# Design review of a minibinder against a PIN family toxin

The target was a PIN family toxin component of a toxin-antitoxin system from Chloroflexota, possibly a single domain of the protein.

Target sequence: MKPGEGRLMRAVIDINILLRMAANGEHSPLMIAWMESRFQLFLSDEIMEELEIVLKRPGIQRFVRGRRGDQFKGTLRERAAFVKPAGEAPRCRDPKDDVVLATAVSAQADFLVTADKDLYDDPELVAQMHELGIQVVLPPAFLRQLPEK

Starting minibinder, 66 residues: QPLTPAEQEFQAYRRMAQGEFSRILRENPEGGGMSADEAVKIFMDFFGFAPDAEAALKQAYDRVKQ

The predicted pose of the binder on its target:
């Protein structure tokens, strides 16, 4: 991977990190970088559907009010690129993460941004993703690698 | 003993997450009535904070409530 060669970095972001973007809004460094077109965000309908389920939970709505959640989903639909998850992709022990991995493979993502230890701290999985050209990174490491606008 | 590069990366993540958590709490005071443990659990379960950030998140929660 050669960040900064003038092409836009391609990223898939884990649902939990998407929730933090929604909750922090204009103060989220990831949201800012995305709105400034410093990377291209990829999603799948499957990730979007799971995000919609989580946003309806009462505990989540105390921190991401319904209007903010709706606005975030609208922004995702307008600005993110949507792909179908790959039929073959590295597998995680938690099947919930399989969709995120398959989406990253289909998107030919440069980065999968996550804070899930089952992903970023699994050496075999990280190696498999790296063989496909995908770096599994925590948000600060991802932001550090983005070219300046 | 010096931190490994992986440990340094995680420390950077922890600082970012703590700042984000503190801001979310300040902007949503009526999410209040929720205990510190309850709020931290929601954040760990759904907002992608690592389990070993629990003490730092509790400290941030206590600071915001002051």

The site was largely helical. In the starting design, binder helix 1 ran from a patch around target Leu138, Pro139 and Pro140, past target Arg20, toward target Asn24 and His27. Binder helix 3 covered a hydrophobic surface that included target Leu19, Ile60 and Phe63, with target Arg62 and Arg65 nearby. All structures and binding changes described here were predicted by a computational model, and none was observed experimentally. Each trial was made on the best design so far and compared with it.

Trial 1. F46Q+F49V ranked far lower, and the starting design stayed in place. Binder Phe46 had rested against target Arg57 and Ile60 and made a backbone hydrogen bond to target Asn16, while binder Phe49, in a loop, had only grazed target Arg20. The model could not place the variant reliably, so there were no new contacts to show which mutation mattered.

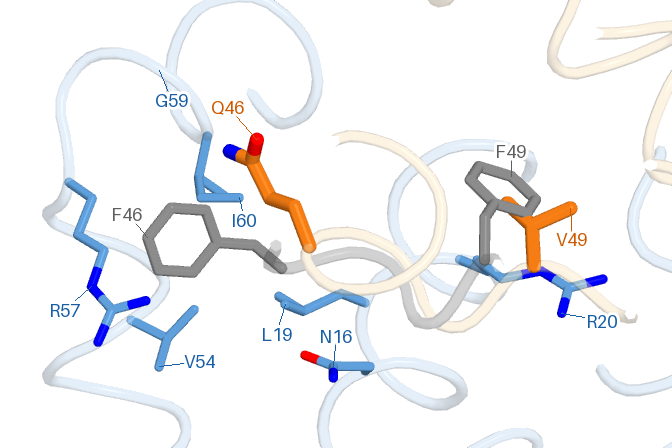
F46Q+F49V near target Asn16, Arg20, Arg57 and Ile60, with old side chains in gray, new ones in orange and target residues in blue. These views use one predicted model apiece and draw its polar contacts as dashes; only those that persist from model to model count as bonds in the text.

Trial 2. G31I+F46S raised predicted affinity, and both mutations were carried forward. In binder helix 2, Gly31 had scarcely reached target Arg62, whereas Ile31 lay against target Phe63. In binder helix 3, Ser46 kept only the contact with target Ile60, and binder Asn28 and Met34 lost touch with target Phe63. A new hydrophobic partner for that ring may have helped, but neither mutation was tested alone.

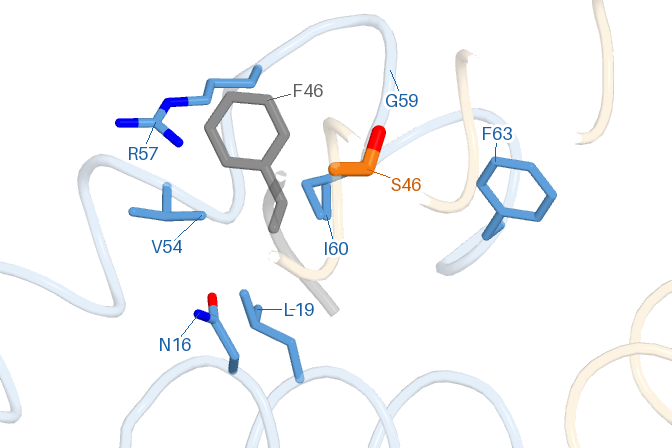
F46S beside target Asn16, Arg57, Ile60 and Phe63.

Trial 3. Y13K was disfavored by the calculation and was dropped. Tyr13, in binder helix 1, had hydrogen-bonded to target Arg20 and nestled against target Ala115, Leu138, Pro139 and Pro140. Lysine only brushed this region, and binder Phe10 lost its contact with target Tyr120. A flexible, charged chain probably could not replace a ring that both covered nonpolar surface and offered a hydroxyl to the arginine.

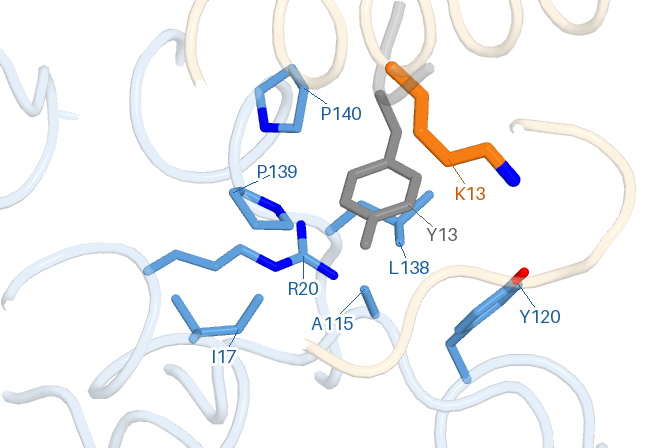
Y13K among target Arg20, Ala115, Tyr120, Leu138, Pro139 and Pro140.

Trial 4. I42L made the design much more likely to bind, by the model, and was kept. In binder helix 3, Ile42 had touched target Gly59 and Phe63, while Leu42 met target Arg62 and Phe63. Target Arg62 also gained a salt bridge from binder Glu30 and a hydrogen bond to its backbone from binder Asn28, although binder Ile24 and Glu27 lost contacts. Moving the side chain's branch point apparently let this part of the binder settle more closely.

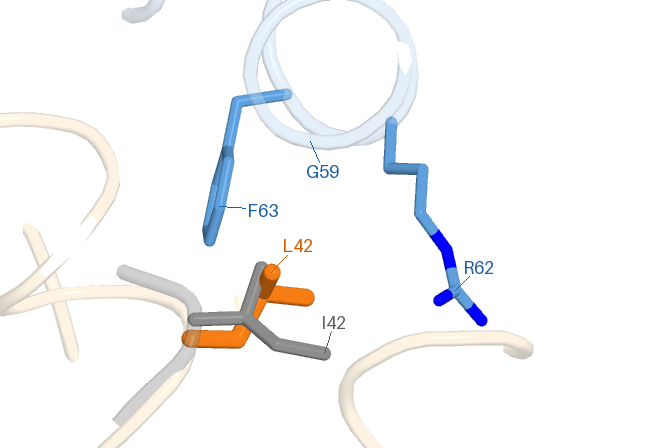
I42L against target Gly59, Arg62 and Phe63.

Trial 5. With E27K+F47Y+D52E, predicted affinity fell steeply, and none was retained. Binder Phe47 had sat among target Leu19, Arg20, Ala23, Ile60 and Phe63. Binder Asp52 had formed a salt bridge with target Lys117, and binder Glu27 had lightly touched target His27. The variant had no dependable modelled placement. Adding a hydroxyl to a mostly nonpolar pocket was a plausible cause, though the other mutations could have contributed.

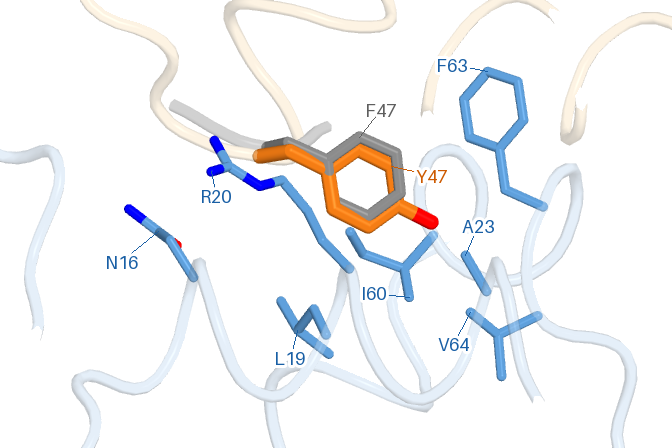
F47Y among target Leu19, Arg20, Ala23, Ile60 and Phe63.

Trial 6. E30W+I31L+G48N ranked lower and was set aside. Binder Trp30 leaned on target Arg62 but could not form the glutamate's salt bridge, and binder Asn28 lost its hydrogen bond to that arginine's backbone. Binder Leu31 still met target Phe63, and loop position 48 remained at the fringe of target Asn16. The lost polar contacts may have mattered, but the cost could not be assigned to one mutation.

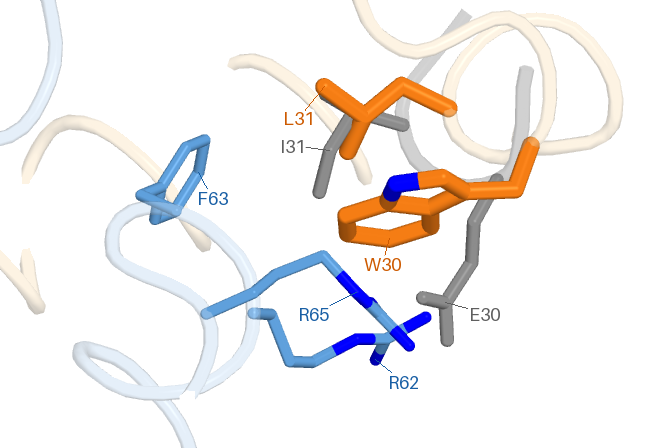
E30W+I31L beside target Arg62, Phe63 and Arg65.

Trial 7. A17L+R23Y+F49I was favored by the calculation and became the best design so far. In binder helix 1, Leu17 lay against target Arg20, which alanine had hardly reached. Binder Tyr23 kept the contacts with target Asn24 and His27 but gave up the arginine's hydrogen bonds. Binder Ile49 drew back from target Arg20 as binder Phe43 came into contact with it. Better nonpolar cover for this arginine's long side chain was one possible reason for the joint gain.

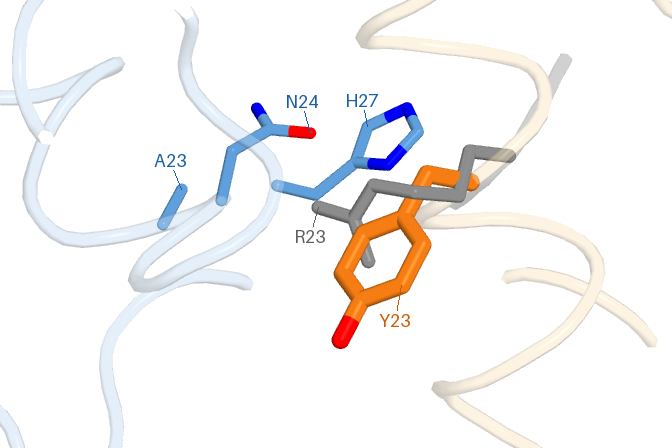
R23Y next to target Ala23, Asn24 and His27.

Trial 8. M16W left predicted affinity about the same and was not adopted. Binder Met16 had rested on target Pro29, Pro139 and Pro140, and tryptophan extended that reach to target Leu30 and Leu143. Along the same helix, however, binder Tyr13 and Leu17 lost packing against target Arg20, and binder Glu9 left target Ala141. The gains and losses may have cancelled.

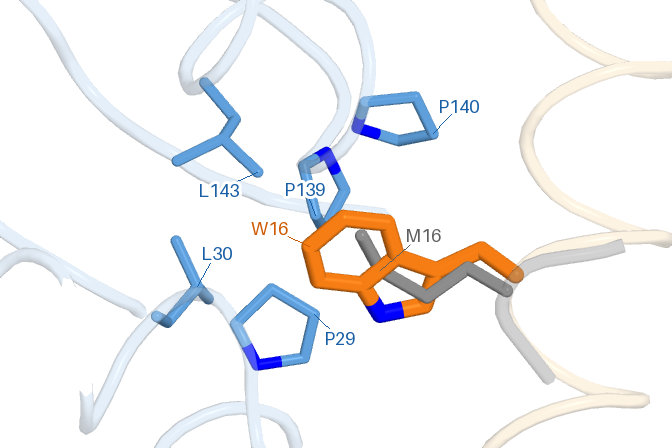
M16W among target Pro29, Leu30, Pro139, Pro140 and Leu143.

Trial 9. F43S+F47V was expected to reduce affinity greatly and was discarded. Binder Phe43 had bridged target Arg20 and Phe63, whereas serine only skimmed the arginine. Binder Val47 touched target Asn16, Leu19 and Ile60 but no longer reached target Arg20 or Phe63. The binder shifted and lost its polar links to target Arg62. Together, the two rings seemed to supply the bulk that seated helix 3.

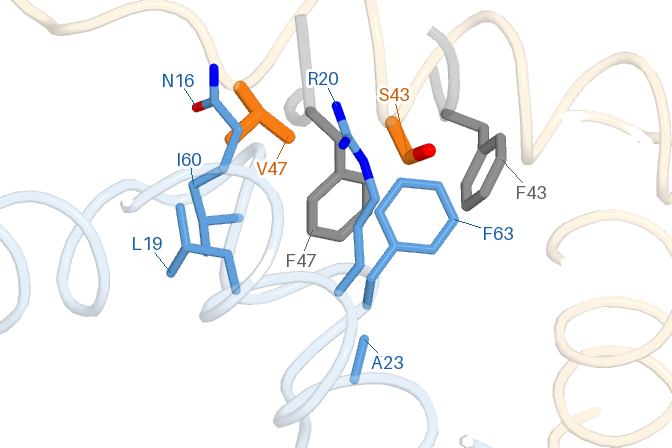
F43S+F47V near target Leu19, Arg20, Ile60 and Phe63.

Trial 10. L17W ranked far lower, so leucine stayed. Despite its size, binder Trp17 made only glancing contact with target Arg20. Binder Phe43 also lost that arginine, and binder Phe10 lost target Leu138, although binder Met16 gained target Leu30. The rigid indole probably did not fit the space that leucine had filled and disturbed its neighbors.

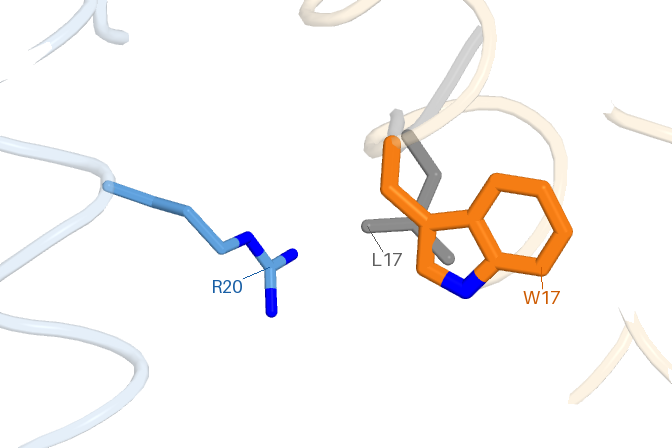
L17W beside target Arg20.

Trial 11. G19A+N28S+E30D ranked about level with the best design so far, which was retained. Binder position 19 had no lasting target contact as either residue. In the binder loop, Ser28 lost the hydrogen bond to the backbone of target Arg62, while binder Asp30 formed salt bridges with both target Arg62 and Arg65. Either the hydrogen bond was worth little or the other changes made up for it.

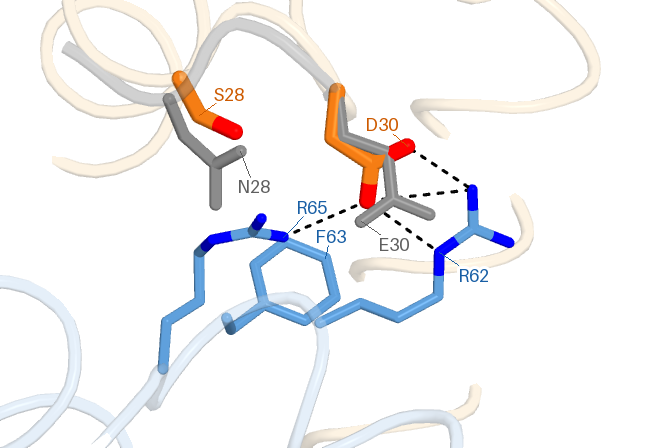
N28S+E30D near target Arg62, Phe63 and Arg65.

Trial 12. E20D was neither favored nor disfavored by the calculation and was not carried forward. In binder helix 1, Asp20 preserved the salt bridge to target Arg20 and the contact with target Asn24. It gave up packing against the arginine and added a backbone hydrogen bond to the asparagine. Either acidic side chain appeared long enough to pair the charge.

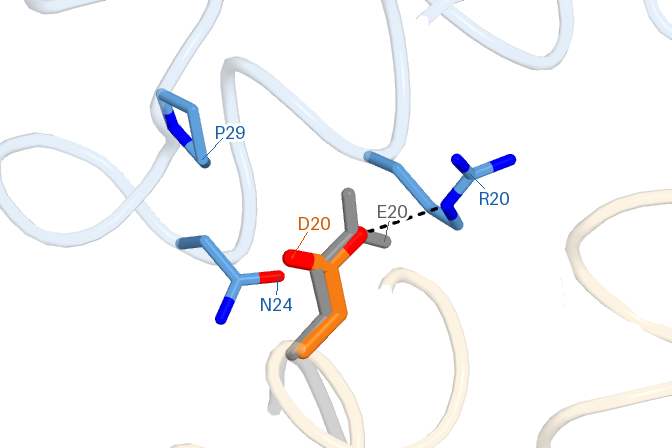
E20D with target Arg20, Asn24 and Pro29.

Trial 13. F43L+S46W made the design much less likely to bind, by the model, and was rejected. Binder Leu43 held on to target Phe63 but lost target Arg20, and binder Trp46 lay on target Gly59 and Ile60, whereas serine had touched target Phe63. Binder Phe10 lost target Tyr120 and Leu138, and binder Asn28 lost its hydrogen bond. The missing ring at 43, the added bulk at 46, or both could have unsettled the interface.

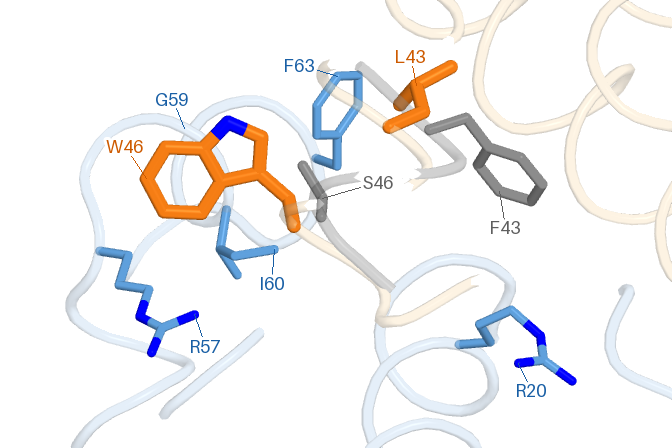
F43L+S46W near target Arg20, Gly59, Ile60 and Phe63.

Trial 14. S46T made little difference to predicted affinity, and serine remained. Binder Thr46 touched target Ile60 as well as Phe63, while binder Ile24 lost target Asn24. There seemed to be room for the extra methyl group, but no net benefit from it.

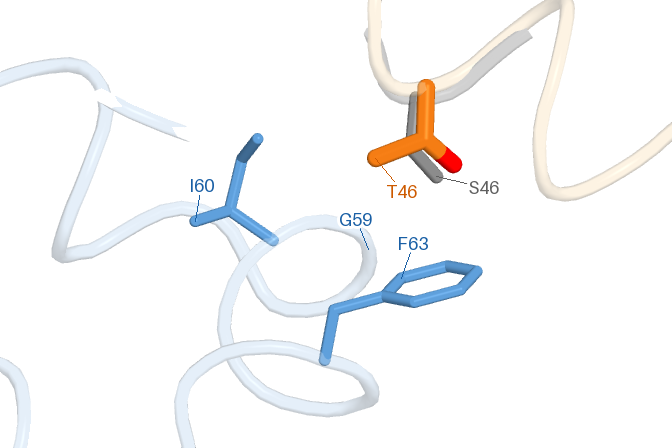
S46T against target Gly59, Ile60 and Phe63.

Trial 15. E20I+E30Q+I31L was strongly disfavored by the calculation and was dropped. Binder Ile20 still lay against target Arg20 and Asn24 but had no charge to pair with the arginine. Binder Gln30 likewise lost the salt bridge to target Arg62, while binder Leu31 stayed on target Phe63. Removing both acids opposite an arginine-rich surface was a likely cause, though their separate effects were not isolated.

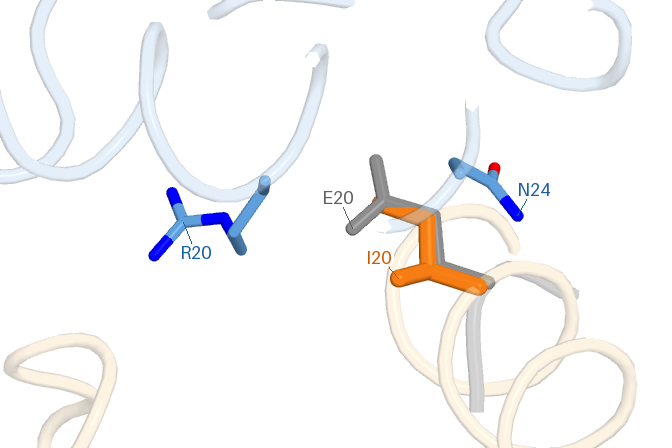
E20I next to target Arg20 and Asn24.

Trial 16. M16L+Y23L+S46Q ranked about the same and was not taken up. Binder Leu16 covered the same target prolines as methionine, and binder Leu23 kept target Asn24 and His27. Binder Gln46 touched target Gly59 and Phe63 and hydrogen-bonded to the backbone of target Ile60. Its acceptance here suggested that the result of trial 1 depended on F49V or on the different surrounding sequence.

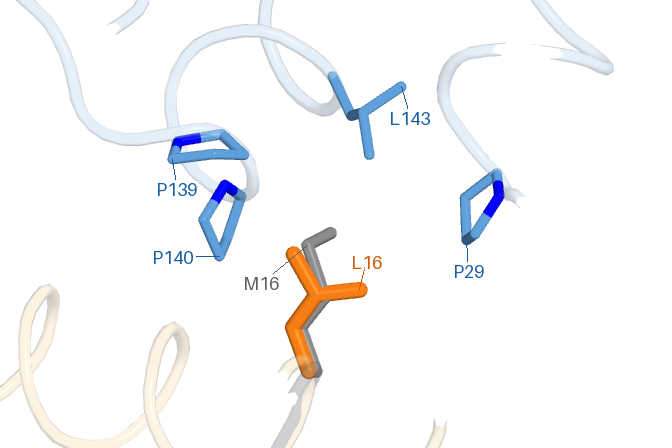
M16L among target Pro29, Pro139, Pro140 and Leu143.

Trial 17. E9H+L17W+G48T sharply lowered predicted affinity, leaving the best design so far unchanged. Binder Glu9 had touched target Ala141 and formed a salt bridge with target Arg144, whereas histidine only grazed target Leu138. Binder Trp17 again made little contact with target Arg20, and binder position 48 stayed marginal. Because L17W alone had ranked far lower, this trial revealed little about the other two mutations.

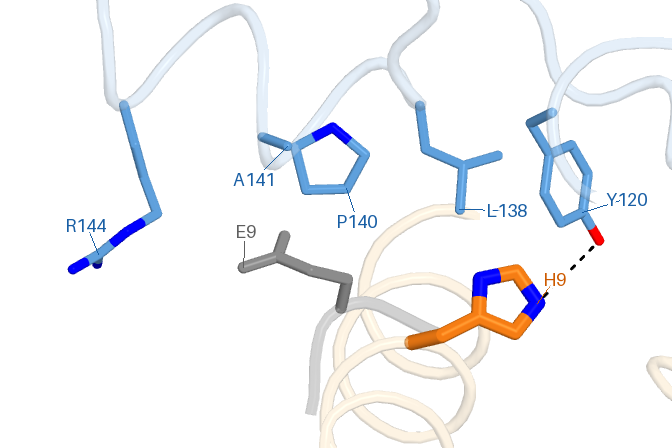
E9H near target Leu138, Ala141 and Arg144.

Trial 18. Y23F was expected to leave affinity essentially unchanged, and tyrosine stayed. Binder Phe23 met target Asn24 and His27 just as tyrosine had, although binder Glu9 lost its contact with target Ala141. The hydroxyl therefore seemed dispensable.

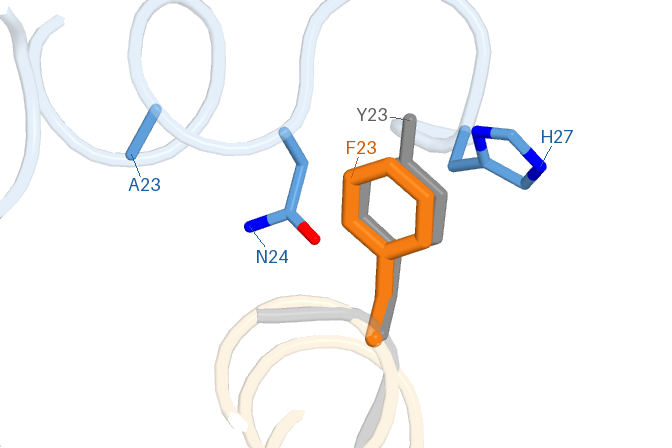
Y23F beside target Ala23, Asn24 and His27.

Trial 19. E30Y ranked about level and was not adopted. Binder Tyr30 replaced the salt bridge to target Arg62 with a hydrogen bond and packing against the same residue. A negative charge thus appeared unnecessary here when the side chain could engage the arginine in both of these ways.

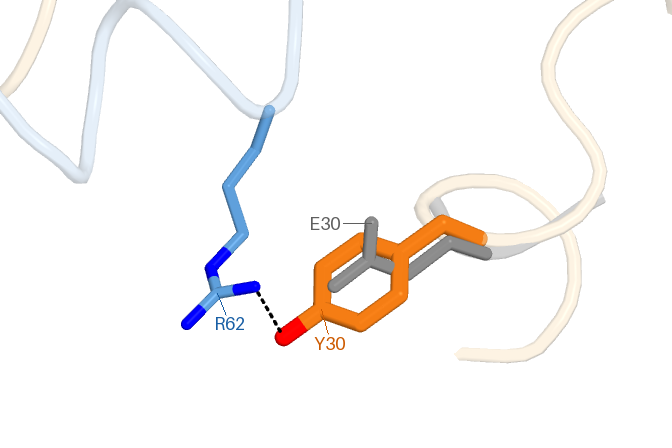
E30Y against target Arg62.

The best design overall came from trial 7 and carried A17L+R23Y+G31I+I42L+F46S+F49I. It ranked far higher than the starting design, and its interface was predicted with confidence.

Final sequence: QPLTPAEQEFQAYRRMLQGEFSYILRENPEIGGMSADEAVKLFMDSFGIAPDAEAALKQAYDRVKQ

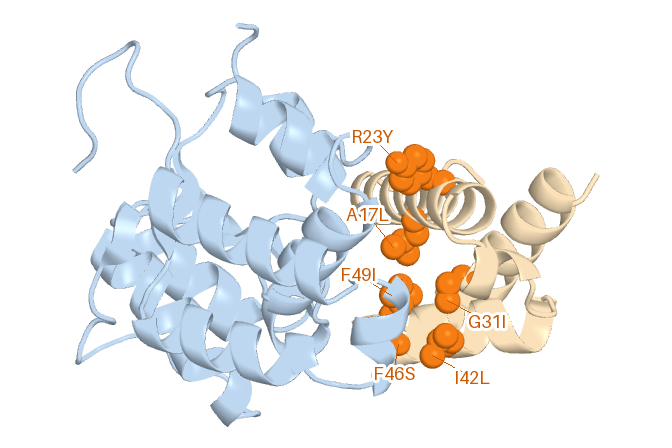
The whole final complex, with the target in pale blue, the binder in pale orange and side chains that differ from the start as orange spheres.

The predictions favored a binder that enclosed target Arg20 and Phe63. Around target Arg20, that meant tyrosine at binder position 13, a medium-sized hydrophobic residue such as leucine at 17, and either acid at 20. Around target Phe63, it meant leucine at binder position 42, the clearest gain from a single mutation, with phenylalanines at 43 and 47 spanning both target residues. Binder Ile31 completed this cluster, although it and the phenylalanines were varied only in combinations.

The model allowed more freedom elsewhere on the binder. Position 16 accepted several hydrophobic residues against the target prolines, 23 accepted an aromatic residue or leucine, 30 an acid or tyrosine facing target Arg62, and 46 serine, threonine or glutamine. The calculations argued directly against lysine at 13 and tryptophan at 17. On the less specific evidence of combined mutations, they also argued against shrinking the side chains at 43 and 47, adding a hydroxyl at 47, placing tryptophan at 46, and removing the acids at 20 and 30 together.